The target is a DUF4251 domain-containing protein from Chitinophagaceae.

Target sequence: MKPFYSGLVVCLILTQSASAQQHLQVEQQAEPKAAVFTKYPGKFEIDADQLQRVFSANIKDSVTIQLSRNHQFKGVVLDKVQQSPNVTSINIRSAQFSGAMMHLSLNTAPDADQPIRGRIIHPRKGDVMVLTKEDKKYFLVKEEQQFFLAE

Starting minibinder sequence: DKILKILIKIYENVQKMFKNKMKKLSEKGDDDNEEEDEEFLRFFFRLDDDLREAIDYVKKKAKQ

Here is the predicted structure of the unmutated complex.
């Protein structure tokens, strides 16, 4: 069943395109149920070195990521995948926010614009934090109800 | 050029599909389906990473 997800996604994309054009405003009325990341600021700078160290962890390791002076992410490594020669990804189950997961990817290519990418998501609460890079600094930014595509 | 436009459109639709799935999950509230949620998130993240890597590759080729 899992190998067929890519085919299912393509079919859903086609249906979504027709629907999304007319119902963008209807999607807006779906309010978040409860914010999980309420004690995190809407945007704050993080230490990229702390994120990079996470990629040395092994599956089932407990990790503590010091995101900033006042904010930590604690969790357990669920999986770690070498997606391509230069890209490694890791998924971490939150120990602090039951049901939330952090995903990180590391691109070691020398010309990568954003070597570390990531999100923290609680799917049942609809809360999303997105890792962004501005100049040479990384930030975690709250995403309310949509995923932004940088351009 | 045309390939890049198609990839970006696919990526946007995948993001919308994911948002819609999260909306549906949040309407159900907290139940004991954490394993399903984790499998869904892992699937989404894999797809998101693959699409971003494809988009980045096509952008690099266009710059050469």
């Amino acid at each position: 069943m899992k190998p067929f997800y890519s085919g299912l996604v393509v079919c859903l994309i086609l249906t979504q395109s027709a629907s999304a054009q007319q119902h963008l405003q209807v999607e807006q009325q779906a309010e978040p149920k409860a914010a999980v990341f309420t004690k995190y600021p809407g945007k704050f700078e993080i230490d990229a070195d702390q994120l990079q160290r996470v990629f040395s962890a092994n599956i089932k390791d407990s990790v503590t990521i010091q995101l900033s002076r006042n904010h930590q992410f604690k969790g357990v490594v669920l999986d770690k995948v070498q997606q391509s020669p230069n890209v490694t990804s890791i998924n971490i189950r939150s120990a602090q926010f039951s049901g939330a997961m952090m995903h990180l990817s590391l691109n070691t290519a020398p010309d990568a614009d954003q070597p570390i990418r990531g999100r923290i998501i609680h799917p049942r609460k609809g809360d999303v934090m997105v890792l962004t890079k501005e100049d040479k600094k990384y930030f975690l930014v709250k995403e309310e109800q949509q995923f932004f595509l940088a351009e | 050029d045309k390939i890049l436009k198609i990839l970006i459109k696919i990526y946007e639709n995948v993001q919308k599909m994911f948002k819609n799935k999260m909306k549906k999950l949040s309407e159900k509230g907290d139940d004991d389906n954490e394993e399903e949620d984790e499998e869904f998130l892992r699937f989404f993240f894999r797809l998101d990473d693959d699409l971003r890597e494809a988009i980045d590759y096509v952008k690099k080729k266009a710059k050469q």

All structures and binding effects described here are computed predictions, not experimental findings.

## Mutant 1

M22I alters the binder's first helix, where Met22 lies against target Ile121, Gly126 and Phe147. The mutation is predicted to improve binding. Ile22 rests on target Pro123 instead, and the binder shifts so that its Gly29 backbone hydrogen-bonds to target Arg124. The shorter, branched side chain may seat the helix better against this loop. M22I becomes the incumbent, the best design so far.

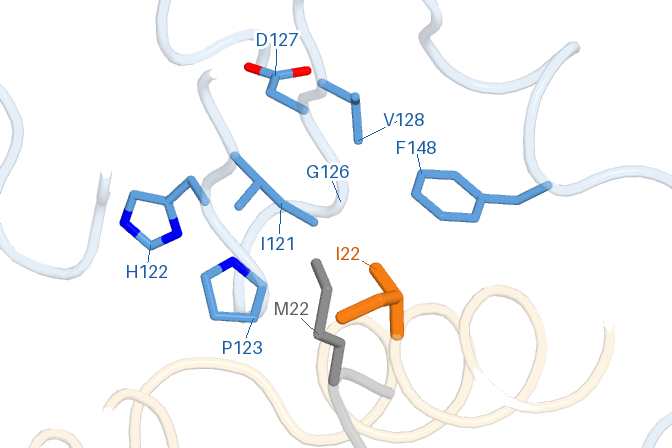
M22I near target Ile121, Pro123 and Gly126, with the old side chain gray, the new one orange and target residues blue. Dashes in these pictures mark polar contacts in a single prediction; the description keeps to bonds found in a majority of the models.

## Mutant 2

In M17Y/E27Y/F45T/E53L, the most extensively engaged residue replaced is Phe45, which covers target Met101, His103, Arg119 and Ile121 from the second helix. The mutant is classed as lowering predicted affinity. Thr45 reaches only His103, and neither tyrosine holds a contact. Uncovering a largely hydrophobic patch probably contributes.

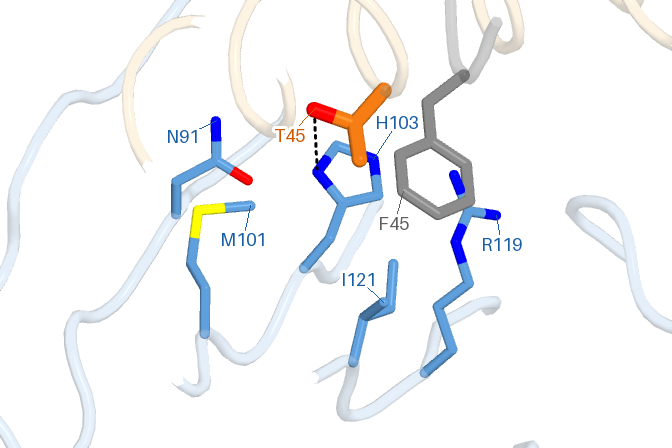
F45T with target Met101, His103, Arg119 and Ile121.

## Mutant 3

L25Y/S26Q/G29Y/R42K changes three residues facing the target's Pro123–Lys125 loop, plus Arg42, which pairs with target Asp79. In the model, these mutations seem to hurt binding. Positions 25 and 26 lose Pro123, Tyr29 finds no partner, and Lys42 forms no salt bridge. Any of these losses could be responsible.

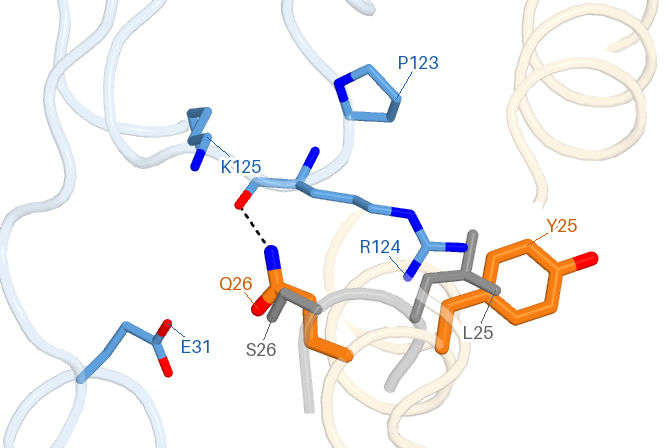
S26Q and L25Y near target Pro123, Arg124 and Lys125, with the old binder laid onto the new pose.

## Mutant 4

N20Q/D30E/D31E/N33M mainly alters the binder's connecting loop, where Asp30 and Asp31 pair with target Lys125 and Arg124, respectively. Against the incumbent, its predicted binding is judged far worse. Glu30 switches to Arg124, Glu31 disengages, and Met33 touches target Pro123. Charge is conserved, so side-chain reach may matter.

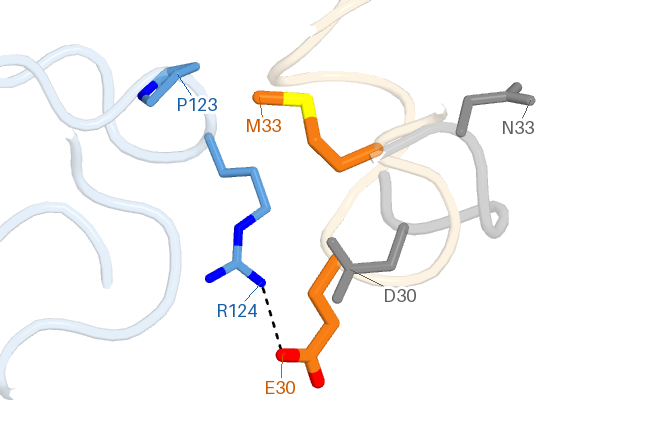
D30E and N33M near target Pro123 and Arg124, with the old binder laid onto the new pose.

## Mutant 5

N33R/E38Q/F44L/K60L replaces, among others, Glu38 and Lys60, which form salt bridges with target Arg93 and Asp111. The combination is predicted to be highly detrimental to binding. The model cannot place this binder reliably, so contacts offer no explanation. Losing an acid and adding an arginine beside a basic surface is one possible cause.

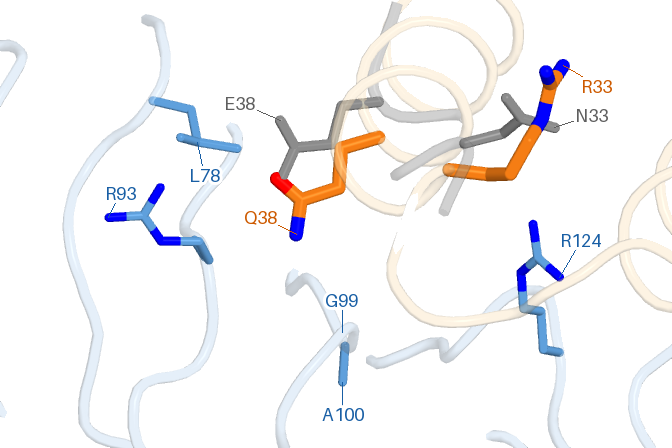
E38Q and N33R near target Leu78, Arg93 and Arg124.

## Mutant 6

N20H/I22E/L25I/R52N includes Ile22 and Leu25, both resting on target Pro123. Its predicted effect on binding is strongly unfavorable. Glu22 turns toward target Gln145, and Ile25 keeps only Arg124. Lost nonpolar contact with the proline may outweigh removing Arg52 from beside target Arg117 and Arg119.

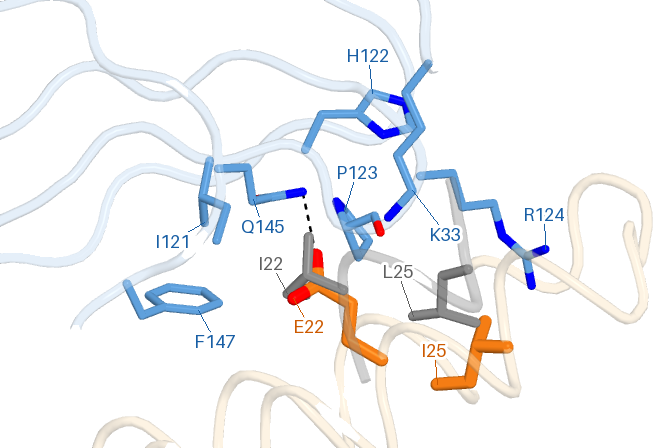
I22E and L25I near target Pro123, Arg124 and Gln145.

## Mutant 7

In S26R/D31E/R46L/D50R, Ser26 and Asp31 contact the target's Pro123–Lys125 loop, while Arg46 and Asp50 meet target Gln83. Relative to the incumbent, predicted binding improves greatly. Arg26 hydrogen-bonds to the backbone of target His122, Lys125 and Gly126, and Leu46 lies against target Asp79 and Val81. Glu31 and Arg50 keep Arg124 and Gln83 engaged.

Arginine's guanidinium group suits a cluster of backbone carbonyls, and leucine suits a valine neighbor, though neither mutation is isolated here. This mutant becomes the incumbent.

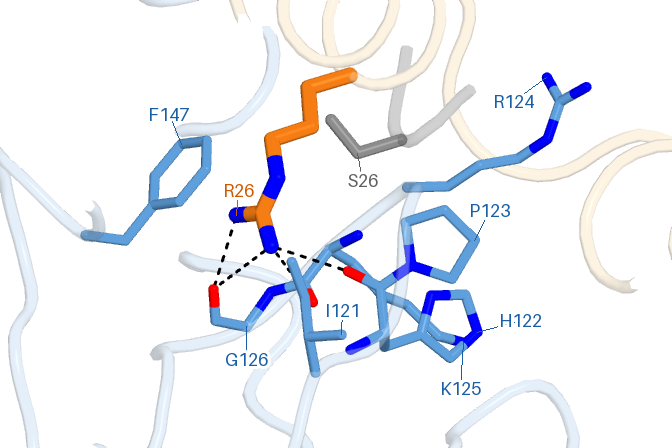
S26R with target His122, Lys125 and Gly126.

## Mutant 8

V14L/L25D/L46S/L51I changes two residues without steady contacts, along with Leu25 on target Pro123 and Arg124, and Leu46 on target Asp79 and Val81. The mutant is classed as sharply lowering predicted affinity. Asp25 pairs with Arg124 but leaves Pro123, Ser46 only grazes target Gln83, and binder Arg26 loses its backbone hydrogen bonds. A new salt bridge apparently cannot offset these losses.

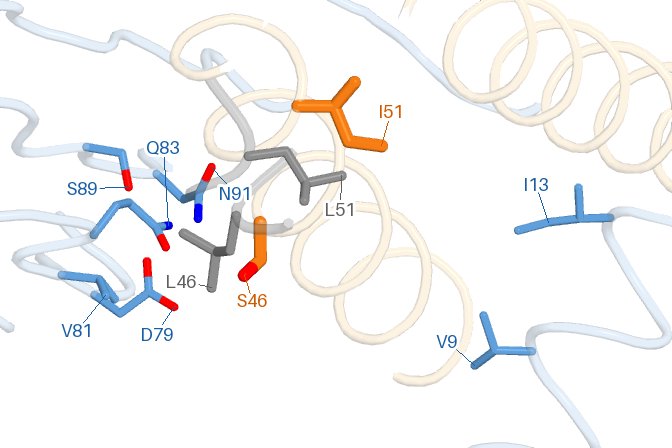
L46S and L51I, with target Asp79, Val81 and Gln83 among the residues drawn.

## Mutant 9

In D1N/K19R/D48A/E53V, Asp1 and Asp48 have no steady partner, Lys19 brushes the target's C-terminal tail, and Glu53 contacts target Ser84 and Val87. The mutations seem to help predicted binding. Arg19, Ala48 and Val53 lie against target Phe148, Leu149 and Val87, respectively. Shedding acids beside hydrophobic residues is a plausible benefit. All four mutations are carried forward.

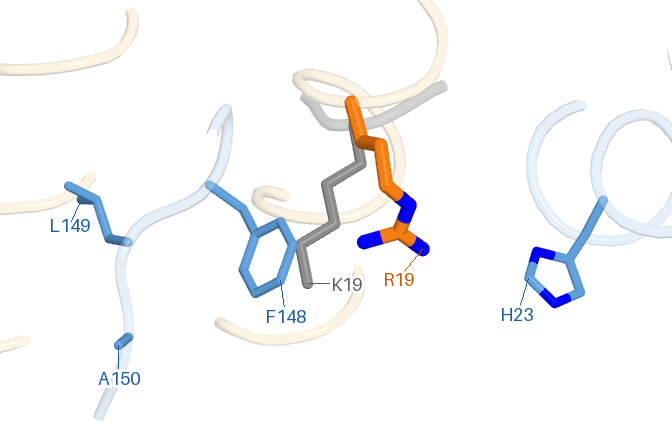
K19R near target Phe148, Leu149 and Ala150.

## Mutant 10

Q15L/F18V/K23L/F44L removes Gln15, which hydrogen-bonds to the backbone of target Leu149, and Phe18, which rests on target Phe147 and Phe148. Its modelled binding is judged far worse than the incumbent's. The binder docks differently, with Leu15 and Val18 disengaged and Leu23 on Leu149. The hydrogen bond and aromatic contacts may help position the first helix.

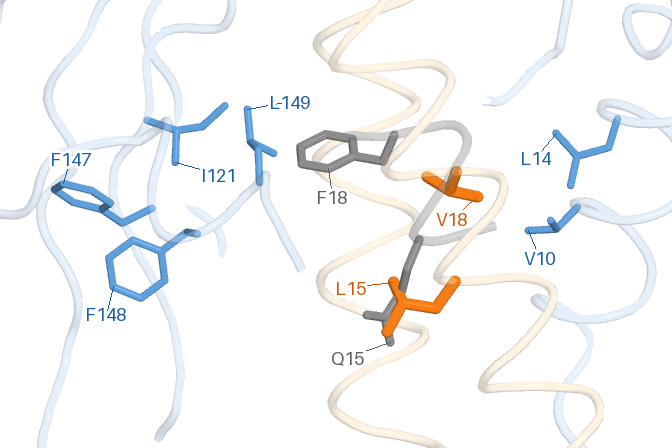
F18V and Q15L near target Phe147, Phe148 and Leu149.

## Mutant 11

I10V/K23P/K28F/R42K changes three first-helix residues with little or no target contact, and Arg42, the partner of target Asp79. It is predicted to be very detrimental to binding. Lys42 again lacks the salt bridge, and binder Arg26 loses hydrogen bonds to target His122 and Gly126. Proline at 23 may also distort the helix carrying Arg26.

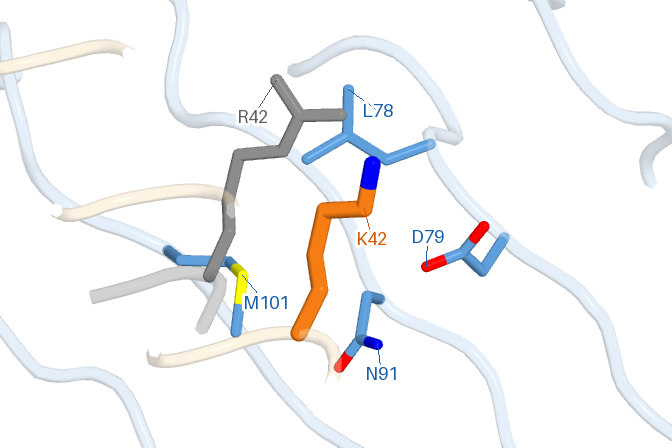
R42K with target Leu78, Asp79 and Asn91.

## Mutant 12

K59E reverses a charge in the second helix, at a residue with no steady target contact. Its predicted effect on binding is essentially null. Glu59 is equally unengaged, which probably explains the tolerance despite a shift in pose. The incumbent stays.

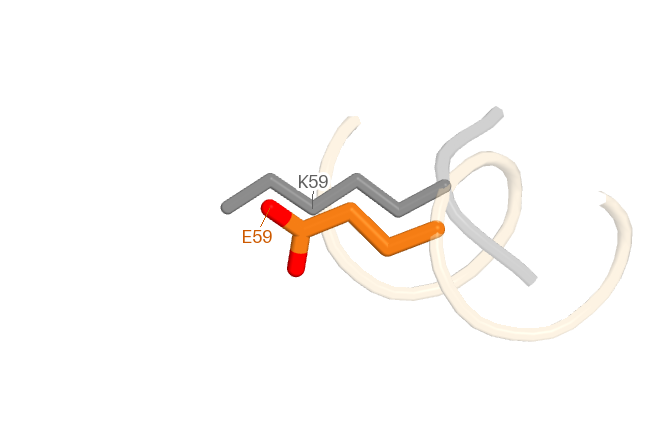
K59E, with no target residue close enough to be drawn.

## Mutant 13

K28E replaces a first-helix lysine that grazes target Arg124. It does essentially nothing to predicted binding. Glu28 gains a salt bridge with Arg124 while binder Glu31 loses its own, suggesting a simple exchange of partners. The mutation is not kept.

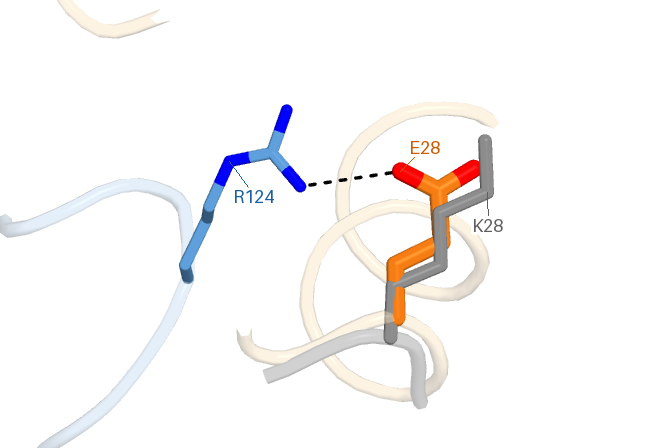
K28E with target Arg124.

## Mutant 14

In G29Y/D37E/F45W/D49N, Gly29 and Asp37 engage target Arg124, Phe45 covers the Met101 patch, and Asp49 hydrogen-bonds to target Ser89 and His103. The mutant is classed as greatly lowering predicted affinity. Those polar contacts survive, but Trp45 loses target Met101 and Ile121, and Glu37 and binder Leu25 leave target Pro123. The larger side chains may prevent a close fit.

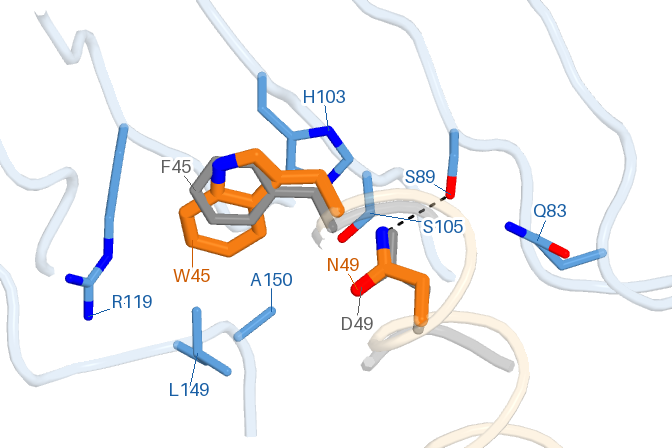
F45W and D49N near target Ser89, His103, Arg119 and Leu149.

## Mutant 15

I22V/D37N/D49E/R50K makes conservative changes at residues touching target Pro123, Arg124, Ser89 and Gln83, respectively. Together they seem to hurt predicted binding. Val22 and Lys50 keep their partners, but neutral Asn37 cannot form the Arg124 salt bridge, and Glu49 trades target Ser89 and His103 for Ser105. Both charge and length may count.

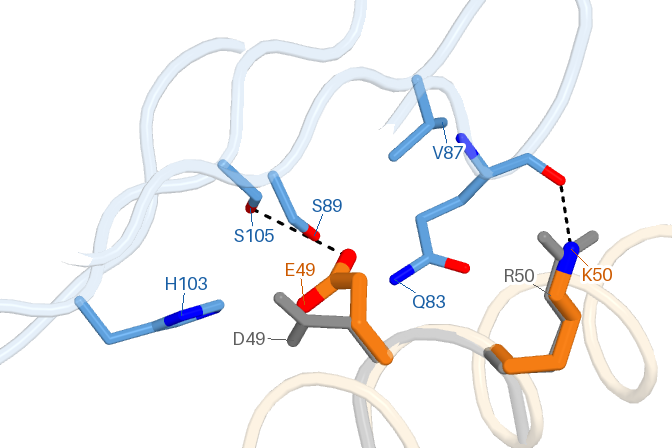
D49E and R50K near target Gln83, Ser89 and Ser105, with the old binder laid onto the new pose.

## Mutant 16

F18L/L25K/F45G/D56E includes Phe18 on the target's tail, Leu25 on target Pro123 and Phe45 on the Met101 patch. Its predicted binding is judged far worse. Leu18 disengages, Lys25 only brushes target Arg124, and Gly45 is left with a backbone hydrogen bond to target His103. Lost hydrophobic contact is the likely cause, perhaps compounded by glycine weakening the helix.

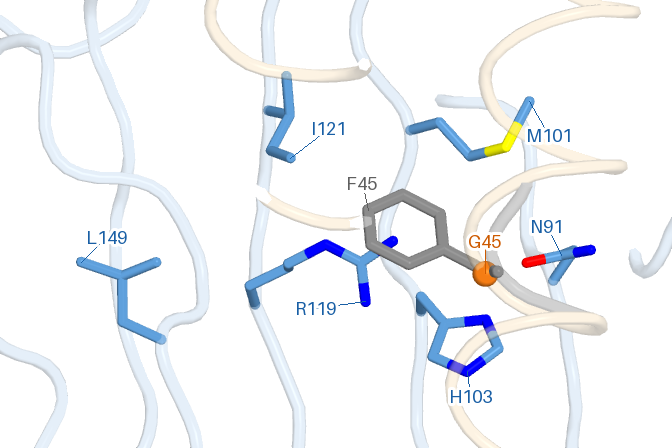
F45G with target Met101, His103, Arg119 and Ile121.

## Mutant 17

M17F/R26K/E31L/L46E includes Arg26 on the target's loop backbone, Glu31 paired with target Arg124, and Leu46 on target Asp79 and Val81. It is predicted to be strongly detrimental to binding. Lys26, Leu31 and Glu46 make only glancing contacts, although Phe17 reaches target Leu14. Lysine keeps the charge but apparently cannot reproduce arginine's hydrogen bonding.

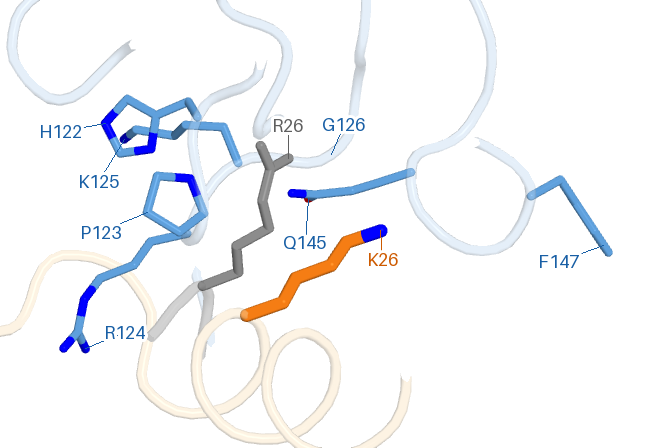
R26K near target His122, Lys125 and Gly126.

## Mutant 18

V14W/Q15W/R42W/F43W replaces two unengaged residues, along with Gln15 and Arg42, which make polar contacts with target Leu149 and Asp79. The predicted effect on binding is unfavorable. Trp15 reaches target Phe147 and Phe148, and Trp42 spreads across the target's sheet, but both polar interactions vanish. Broader contact does not seem to compensate.

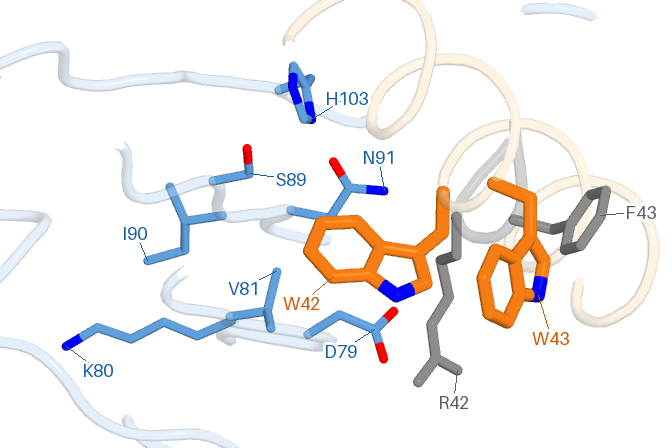
R42W and F43W near target Asp79, Val81, Asn91 and His103.

## Mutant 19

K16E changes a first-helix lysine with no steady target contact. Relative to the incumbent, predicted binding is essentially unchanged. Glu16 also finds no partner, so charge here probably matters little, and the mutation is not kept.

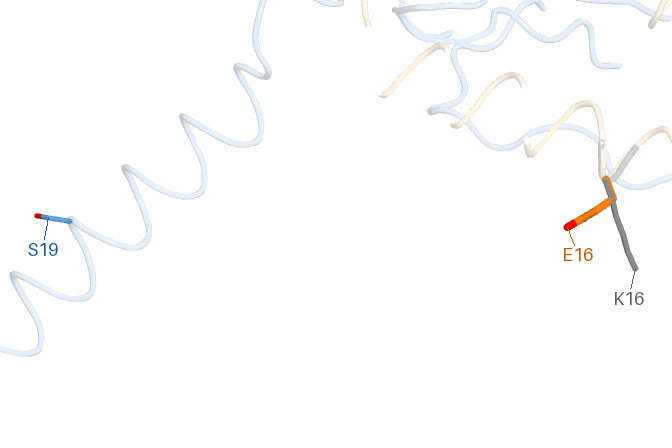
K16E near target Ser19.

## What the predictions favor

The best design is mutant 9, combining M22I, S26R/D31E/R46L/D50R and D1N/K19R/D48A/E53V. It is predicted to bind far better than the starting design.

Final sequence: NKILKILIKIYENVQKMFRNKIKKLREKGDEDNEEEDEEFLRFFFLLADRLRVAIDYVKKKAKQ

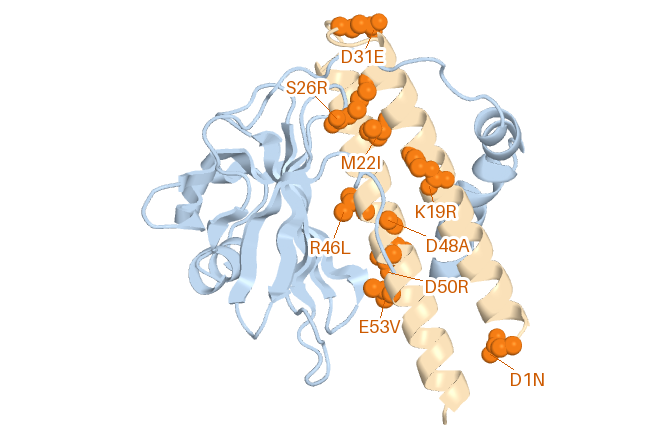
The final complex, with the target pale blue, the binder pale orange and side chains that differ from the start as orange spheres.

Because most mutations come in groups, the preferences at individual positions are largely inferences. At the target's His122–Gly126 loop, the predictions favor binder Arg26 for backbone hydrogen bonds, nonpolar Ile22 and Leu25 against Pro123, glycine at 29, and acids at 30, 31 and 37 for Arg124 and Lys125.

On the target's sheet, they favor binder Phe45 over Met101 and Ile121, Leu46 by Val81, and Val53 by Val87. Around these, binder Glu38, Arg42, Asp49 and Arg50 meet target Arg93, Asp79, His103 and Gln83, respectively. The target's tail is held by binder Gln15, Phe18, Arg19 and Ala48.

The predictions argue against shrinking or enlarging Phe45, putting charge at 22, 25 or 46, substituting lysine at 26 or 42, and introducing proline into the first helix. Charge reversals at 16, 28 and 59 bring no predicted gain.